Biochemist: One tryptophan in the third CDR loop of this nanobody fills a greasy pocket on its target, a SnoaL-like domain protein from Actinomycetes. I'd like to know what the residues around it should be.

Target sequence: MEDRNSVVEMYFRAWGERDSSLLRGILHPDVDVVGPLGVIRGSDEYVQALGHISSITRKIDVIKRWNDGGDVLTWFDLYHTYGDEGSPVANWVHVENGLINRVRITFDAHAVFGKE

Starting nanobody sequence: QVQLVESGGGSVQAGGSLRLSCAASGNVSSLYFMGWFRQGPGKEREGVASILLARGATYYTDSVKGRFTISQDNAKNTIYLQMNSLKPEDTAMYFCAGMPEPRWNPLKPENYAYWGRGTQVTVSS

Co-folded model of the target and the binder:
Amino acid sequence: MEDRNSVVEMYFRAWGERDSSLLRGILHPDVDVVGPLGVIRGSDEYVQALGHISSITRKIDVIKRWNDGGDVLTWFDLYHTYGDEGSPVANWVHVENGLINRVRITFDAHAVFGKE
Amino acid sequence: QVQLVESGGGSVQAGGSLRLSCAASGNVSSLYFMGWFRQGPGKEREGVASILLARGATYYTDSVKGRFTISQDNAKNTIYLQMNSLKPEDTAMYFCAGMPEPRWNPLKPENYAYWGRGTQVTVSS
Repeated sequence: MEDRNSVVEMYFRAWGERDSSLLRGILHPDVDVVGPLGVIRGSDEYVQALGHISSITRKIDVIKRWNDGGDVLTWFDLYHTYGDEGSPVANWVHVENGLINRVRITFDAHAVFGKE
Repeated sequence: QVQLVESGGGSVQAGGSLRLSCAASGNVSSLYFMGWFRQGPGKEREGVASILLARGATYYTDSVKGRFTISQDNAKNTIYLQMNSLKPEDTAMYFCAGMPEPRWNPLKPENYAYWGRGTQVTVSS
């Protein structure tokens, strides 16, 4: 079983199931997160932040995944609890020693948080 | 530029209720979140409750869950905080705040750019 794919699958499961304990267990304490919602440093802050996103997540539909060494890119559609259409998201994590230590994410923040 | 004006603060006995209001004016369509923050004597300002204005999603700090309710009236550009079962530890200056750029944590004061002057809430034993 490839360690990095298992970690990434646990990451999306933790997101979809709102399981903060599972998420904390796969994050490096100094994880570095960058995306359209800003920068986060540290697993405590990211667990809280992703918990807020998970609370408005209805469904995660993984479309395709790419691997290159410790880097994993996942393209998925994110469905919000208050909307019918999915929002495309690109999520790039780096896995080292069984832990995610870097997250790069991109999506249209206005499509998710703005008025329709 | 957004202006925020709080009202509804006051003194109440423990177990009582208060309802705070915050009216927003100016470029209110630029806001993604509005929220309530508080600062007690000798403490740092902390998030209490916030709301994602476009969608209605709400967020609460653990110590107020089940007792406080944030709500909005979009026609009036106003948010409210219904505070029930008040305790002496809820005593604080309560501030309304607005977030013009969506950020990860809607309860972190650092993510908010616009602030009201605050309204005092005092809960006596």

Structures and outcomes here are all computed; none is a measurement. What does the starting model show?

Structural biologist: The binder's W104, in CDR3, packs against the target's V33, L37, G38, I40, Y46, A49, I53 and I105. Around that pocket the target offers a helix carrying H52, S55 and I56, and a stretch from H110 to K115 with F113 exposed. CDR1 and CDR2 of the binder lie mostly along that second stretch, with Y82 of the target close by.

Biochemist: Start with L52 in CDR2, which packs on the target's Y82 and F113. What does L52R do?

Structural biologist: It is predicted to impair binding badly, so L52 stays. The model no longer places residue 52 with confidence, so there are no new contacts to read. A likely reason is that a charged side chain is a poor replacement for a greasy one beside two aromatic rings.

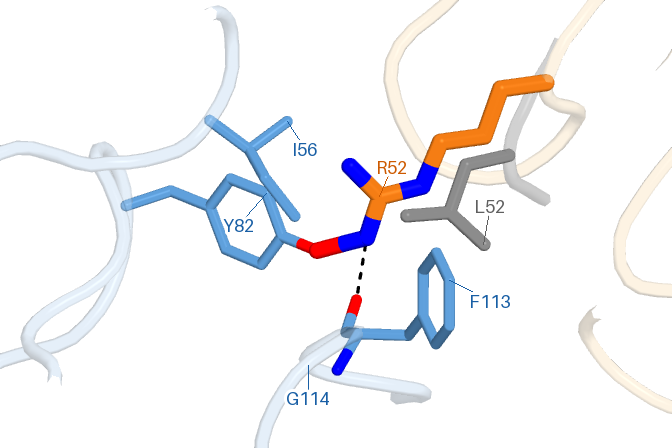
The L52R swap, with the old side chain gray, the new one orange and the target's I56, Y82, F113 and G114 blue. In every panel, a dashed line is a polar contact in that particular model; a bond that most other predictions lack is treated as absent in the text.

Biochemist: Next, a double swap, F33H/L52I. F33 is in CDR1 and also packs on F113.

Structural biologist: This variant comes out ahead in the prediction, and both swaps enter the baseline. H33 makes only slight contact with F113, while I52 still packs on F113 but loses Y82. The contacts look thinner, not richer, so they don't explain the gain, and the pair can't be separated here.

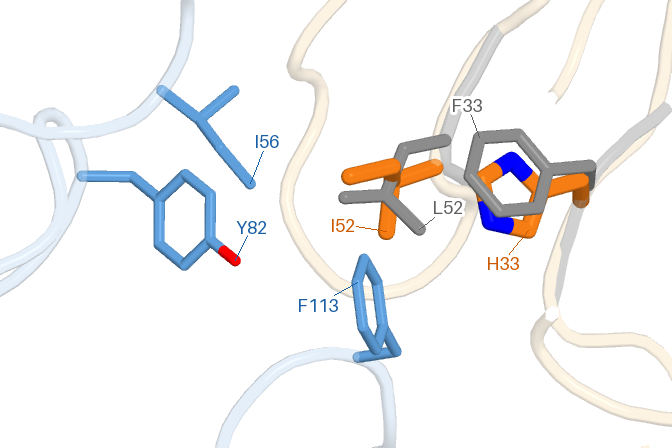
The F33H and L52I swaps near the target's I56, Y82 and F113.

Biochemist: Now four at once: I52L/Y59I/P102L/P106I. Y59 and P106 both pack on the target's H52, and P102 in CDR3 packs on L37 and F113.

Structural biologist: The variant is predicted to destabilize the complex strongly, and the baseline is unchanged. Oddly, the new side chains keep their neighbours, and L102 even adds A109. Elsewhere, the salt bridge between the binder's R55 and the target's E116 disappears, which may contribute. No single swap can be blamed.

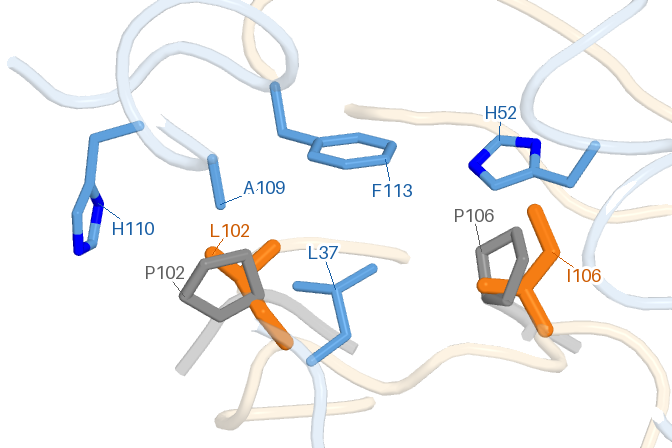
The P102L and P106I swaps, with the target's L37, H52, A109, H110 and F113.

Biochemist: What about Y32E/I52S/A54D/L107V? In the baseline Y32 hydrogen-bonds to H110 and packs on F113 and G114, A54 packs on G114 and K115, and L107 lies at the edge near H52.

Structural biologist: Far behind in the prediction, so none of the four is kept. None of the swapped positions has a reliable placement against the target. Y32E and I52S both replace sizeable, largely nonpolar surface near F113 with something polar, a plausible cost, but the four effects stay tangled.

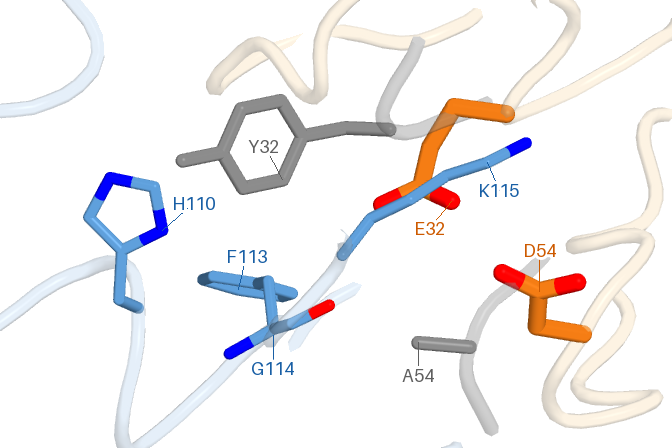
The Y32E and A54D swaps beside the target's H110, F113, G114 and K115.

Biochemist: Take P102 alone, then. P102Y brings an aromatic ring and a hydroxyl.

Structural biologist: P102Y is predicted to impair binding by a wide margin, and P102 remains. Y102 does gain hydrogen bonds to the backbone of F113 and G114, and it packs on A109 and F113. But it gives up L37, and Y32 shifts from F113 and G114 to K115. The larger side chain probably disturbs its neighbours more than its new bonds repay.

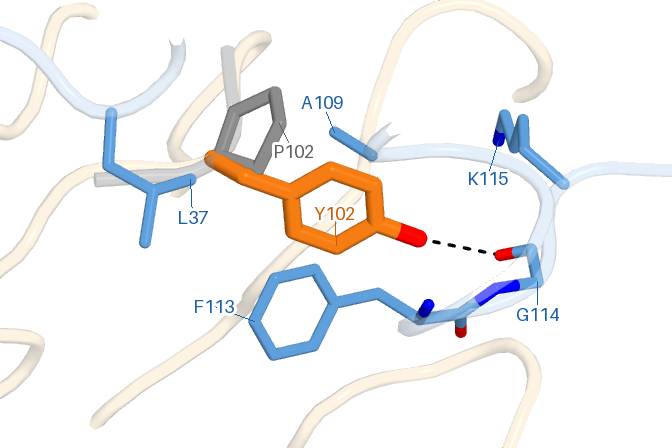
The P102Y swap among the target's L37, A109, F113, G114 and K115.

Biochemist: And a smaller, polar side chain at the same place, P102N?

Structural biologist: It also comes out behind, though less severely than P102Y, and the baseline keeps P102. N102 still touches L37 and F113, but the R55 salt bridge with E116 goes, as does packing of W104 on Y46 and of A54 on K115. Since the local contacts survive, what is missing may be proline itself, whose ring restrains the loop's backbone.

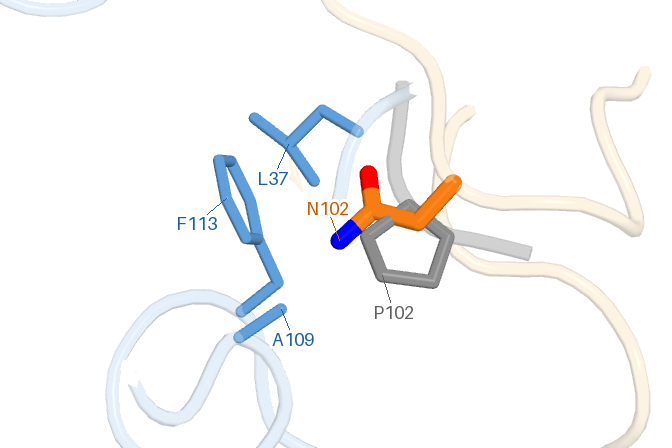
The P102N swap facing the target's L37, A109 and F113.

Biochemist: Then H33F/I52L/A54R/P102L, which restores two starting residues and changes two others.

Structural biologist: This one is predicted to destabilize the complex heavily, and all four swaps are dropped. F33 finds no lasting contact, L52 packs on Y82 and F113, and R54 hydrogen-bonds to the backbone of G114. L102 keeps L37 and F113. R55 again loses E116. The contacts don't say which swap does the damage.

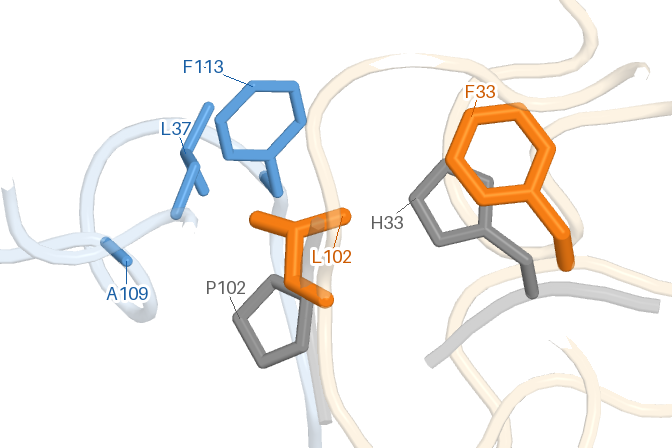
The P102L and H33F swaps, with the target's L37, A109 and F113.

Biochemist: Turn to the H52 side of the site. Y59, in CDR2, packs on H52. What does Y59W do?

Structural biologist: It is predicted to improve binding, and W59 joins the baseline. As the only swap, it earns the credit. W59 still packs on H52, reaches I56 as well, and hydrogen-bonds to S55 and to the backbone of H52. The larger aromatic surface, still able to hydrogen-bond, seems to suit this mixed patch of helix.

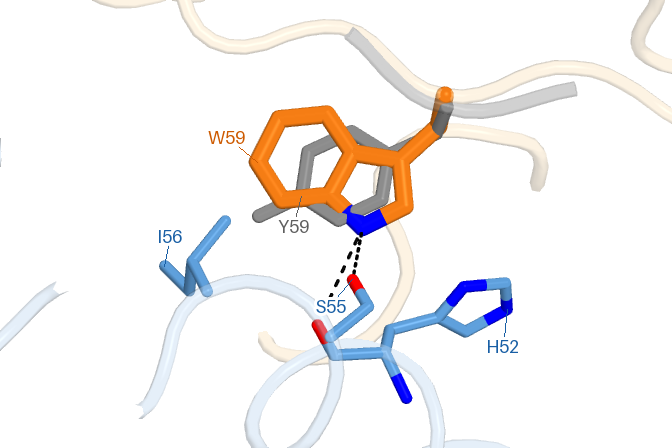
The Y59W swap over the target's H52, S55 and I56.

Biochemist: Back to 102 with P102V, which is greasy and compact.

Structural biologist: P102V falls far behind in the prediction, so proline holds its place. V102 packs on the same L37 and F113, so the listed contacts don't account for the drop. Loss of proline's backbone restraint remains a reasonable guess, and it fits P102N and P102Y too.

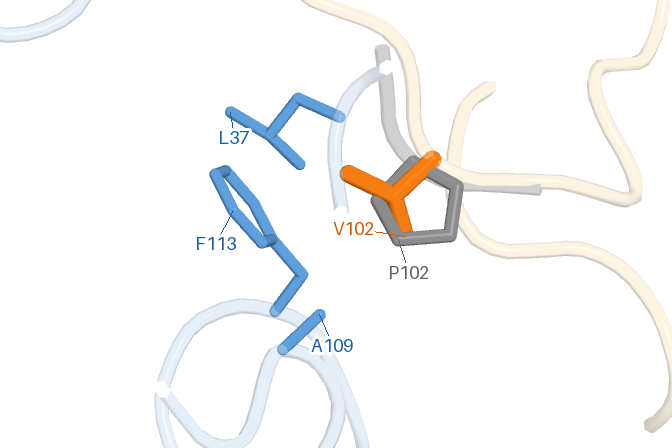
The P102V swap, with the target's L37, A109 and F113.

Biochemist: Consider I52M/W59Y/R103Y/P106L. R103 is next to the pocket tryptophan but only grazes P36 and L37.

Structural biologist: The variant is predicted to impair binding severely, and the baseline stands. All four new side chains lack a dependable position in the model. W59Y undoes a swap that helps by itself, so it probably costs something, but the share of the other three is unknown.

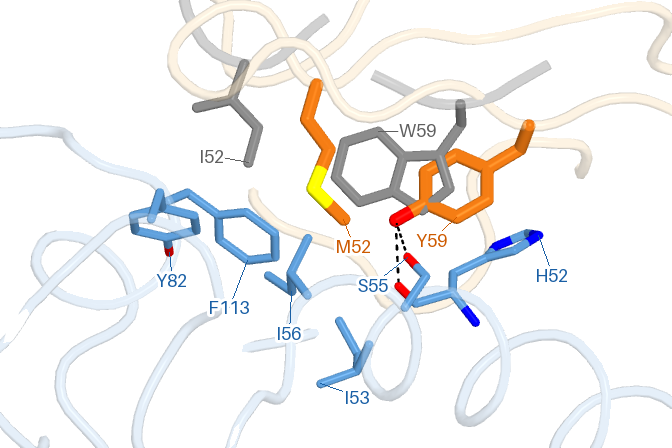
The W59Y and I52M swaps near the target's H52, I53, S55, I56, Y82 and F113.

Biochemist: And R55I/A57L/W59Y/R103W? R55 packs on Y82, pairs with E116, and hydrogen-bonds to the backbone of A111, V112 and G114. A57 packs on Y82.

Structural biologist: Again a large predicted loss, with nothing carried forward. The model can't settle where the new residues sit. Isoleucine can neither pair with E116 nor replace arginine's side-chain hydrogen bonds, so R55I is a likely contributor, though W59Y is present too.

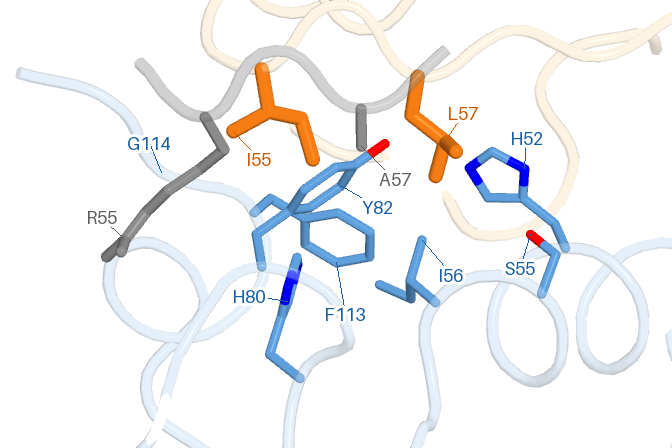
The R55I and A57L swaps beside the target's H52, S55, I56, H80, Y82, F113 and G114.

Biochemist: What happens with H33F/T58P/N105L/P106W? T58 has no steady contact, and N105 hydrogen-bonds to H52 and packs on it.

Structural biologist: This variant is predicted to stabilize the complex, and all four swaps enter the baseline. W106 packs on H52, I53, I56 and F113, with a hydrogen bond from its backbone to H52. L105 trades H52 for packing on E45, Q48 and A49. F33 packs on F113 again, and P58 touches nothing steadily. The broad surface of W106 is a natural candidate for the gain, but the four come as a package.

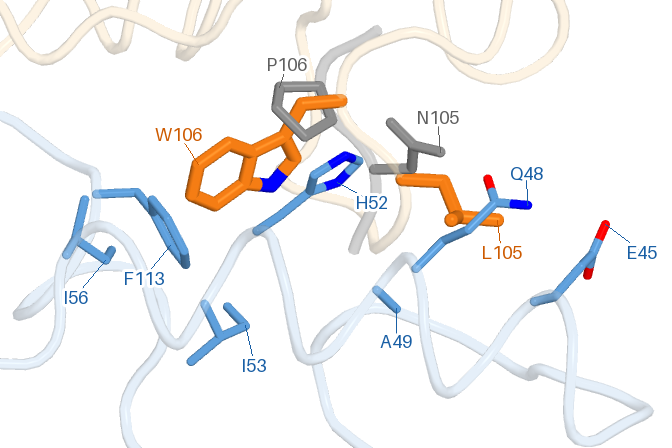
The P106W and N105L swaps against the target's E45, Q48, A49, H52, I53, I56 and F113.

Biochemist: I52 now packs on I56 and F113. Does I52L, alone, matter?

Structural biologist: Very much: it is predicted to impair binding strongly, and I52 stays. L52 exchanges I56 for Y82 and keeps F113. The two side chains are equally greasy, so the difference may lie in their shape, with isoleucine branching closer to the backbone.

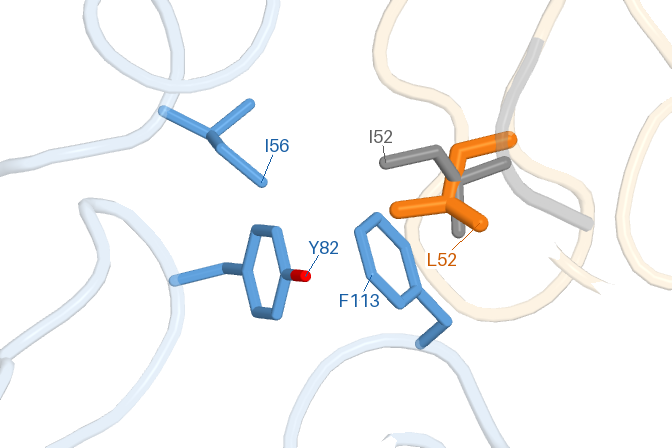
The I52L swap near the target's I56, Y82 and F113.

Biochemist: And I52S, which is small and polar?

Structural biologist: Far behind as well, leaving I52 in the baseline. S52 holds no steady contact with the target, W106 loses I53, and R55 loses its hydrogen bond to the backbone of G114. Serine is probably too short and too polar to cover this greasy spot.

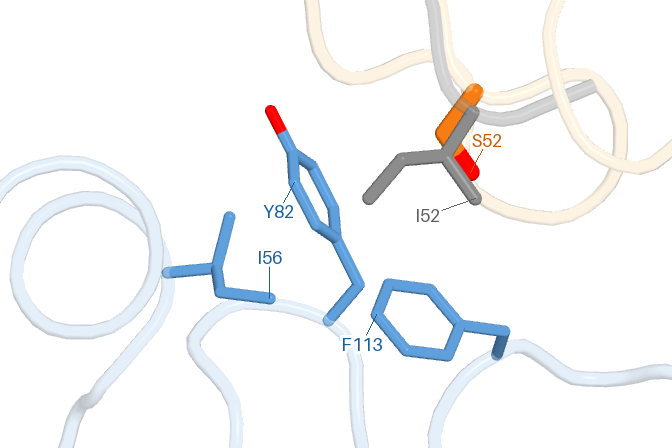
The I52S swap near the target's I56, Y82 and F113.

Biochemist: At the far end of CDR3, K108 forms a salt bridge with the target's E45. What does K108R do?

Structural biologist: Next to nothing: predicted binding is about the same, and K108 is kept. R108 holds the salt bridge and adds a hydrogen bond to Q48, yet that brings no visible benefit. Both side chains carry the positive charge that E45 calls for.

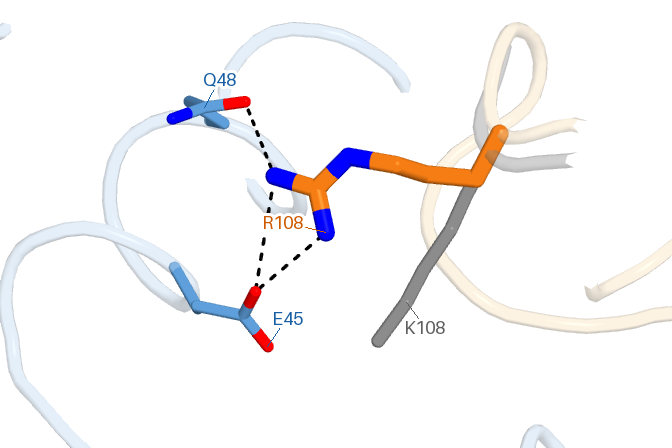
The K108R swap facing the target's E45 and Q48.

Biochemist: One more combination: I52L/W59Y/W106P/E110S. E110 makes no steady contact.

Structural biologist: It is predicted to destabilize the complex greatly, and the baseline survives intact. Y59 and P106 each shrink back to packing on H52 alone, and L52 keeps only F113. Losing aromatic surface over the helix likely hurts, but I52L is costly by itself, so the blame is shared.

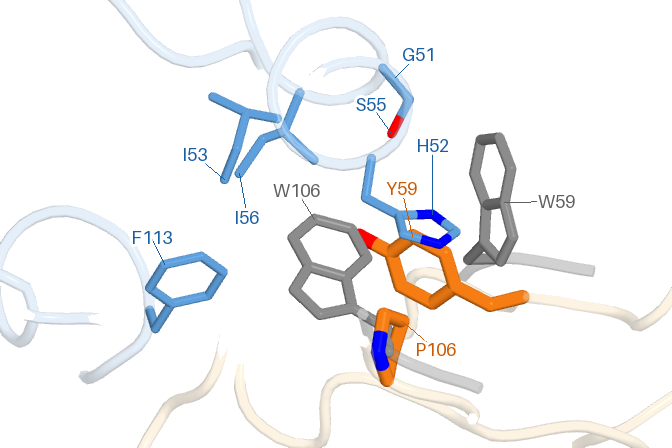
The W106P and W59Y swaps, with the target's G51, H52, I53, S55, I56 and F113.

Biochemist: So where does the baseline end up?

Structural biologist: It carries L52I, T58P, Y59W, N105L and P106W relative to the start, with F33 back to its original identity. It is predicted to bind far better than the starting design, and its modelled interface is confident.

Final nanobody sequence: QVQLVESGGGSVQAGGSLRLSCAASGNVSSLYFMGWFRQGPGKEREGVASIILARGAPWYTDSVKGRFTISQDNAKNTIYLQMNSLKPEDTAMYFCAGMPEPRWLWLKPENYAYWGRGTQVTVSS

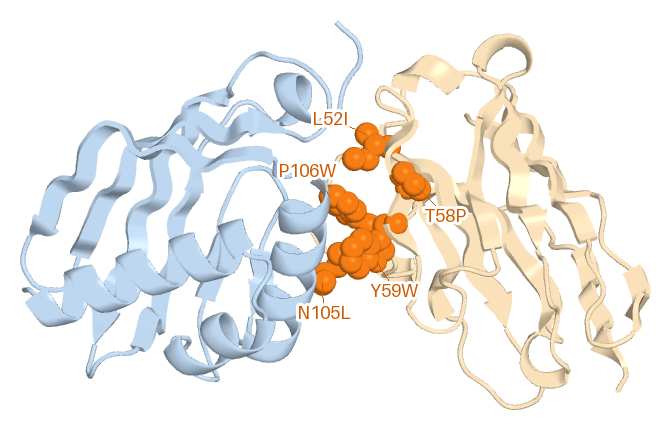
The whole final complex, target pale blue and binder pale orange, with side chains that differ from the start as orange spheres.

Biochemist: What, then, does this target want from a binder?

Structural biologist: The predictions favor a greasy, aromatic core with a few well-placed polar contacts. W104 fills the pocket in every baseline, and it is never swapped, so its importance is inferred from its contacts alone. Position 52 wants isoleucine: leucine and serine each fail there alone, and arginine fails even in the starting design. Position 102 wants proline, since tyrosine, asparagine and valine all do worse singly.

Over the H52 helix, tryptophan at 59 is the clearest gain. Tryptophan at 106 and leucine at 105 look favorable, but they arrive together with other swaps. Position 33 is unsettled, as histidine and phenylalanine each appear in a variant that comes out ahead.

On the polar side, a positive charge at 108 suits E45, and lysine or arginine serves equally well. Keeping R55 for the backbone around A111 to G114, Y32 for H110 and F113, and a small alanine at 54 is sensible, though those positions are tested only in mixed variants. What to avoid is charge or a short polar side chain at 52, and the assumption that an extra hydrogen bond must help: P102Y gains two in the model and still falls far behind.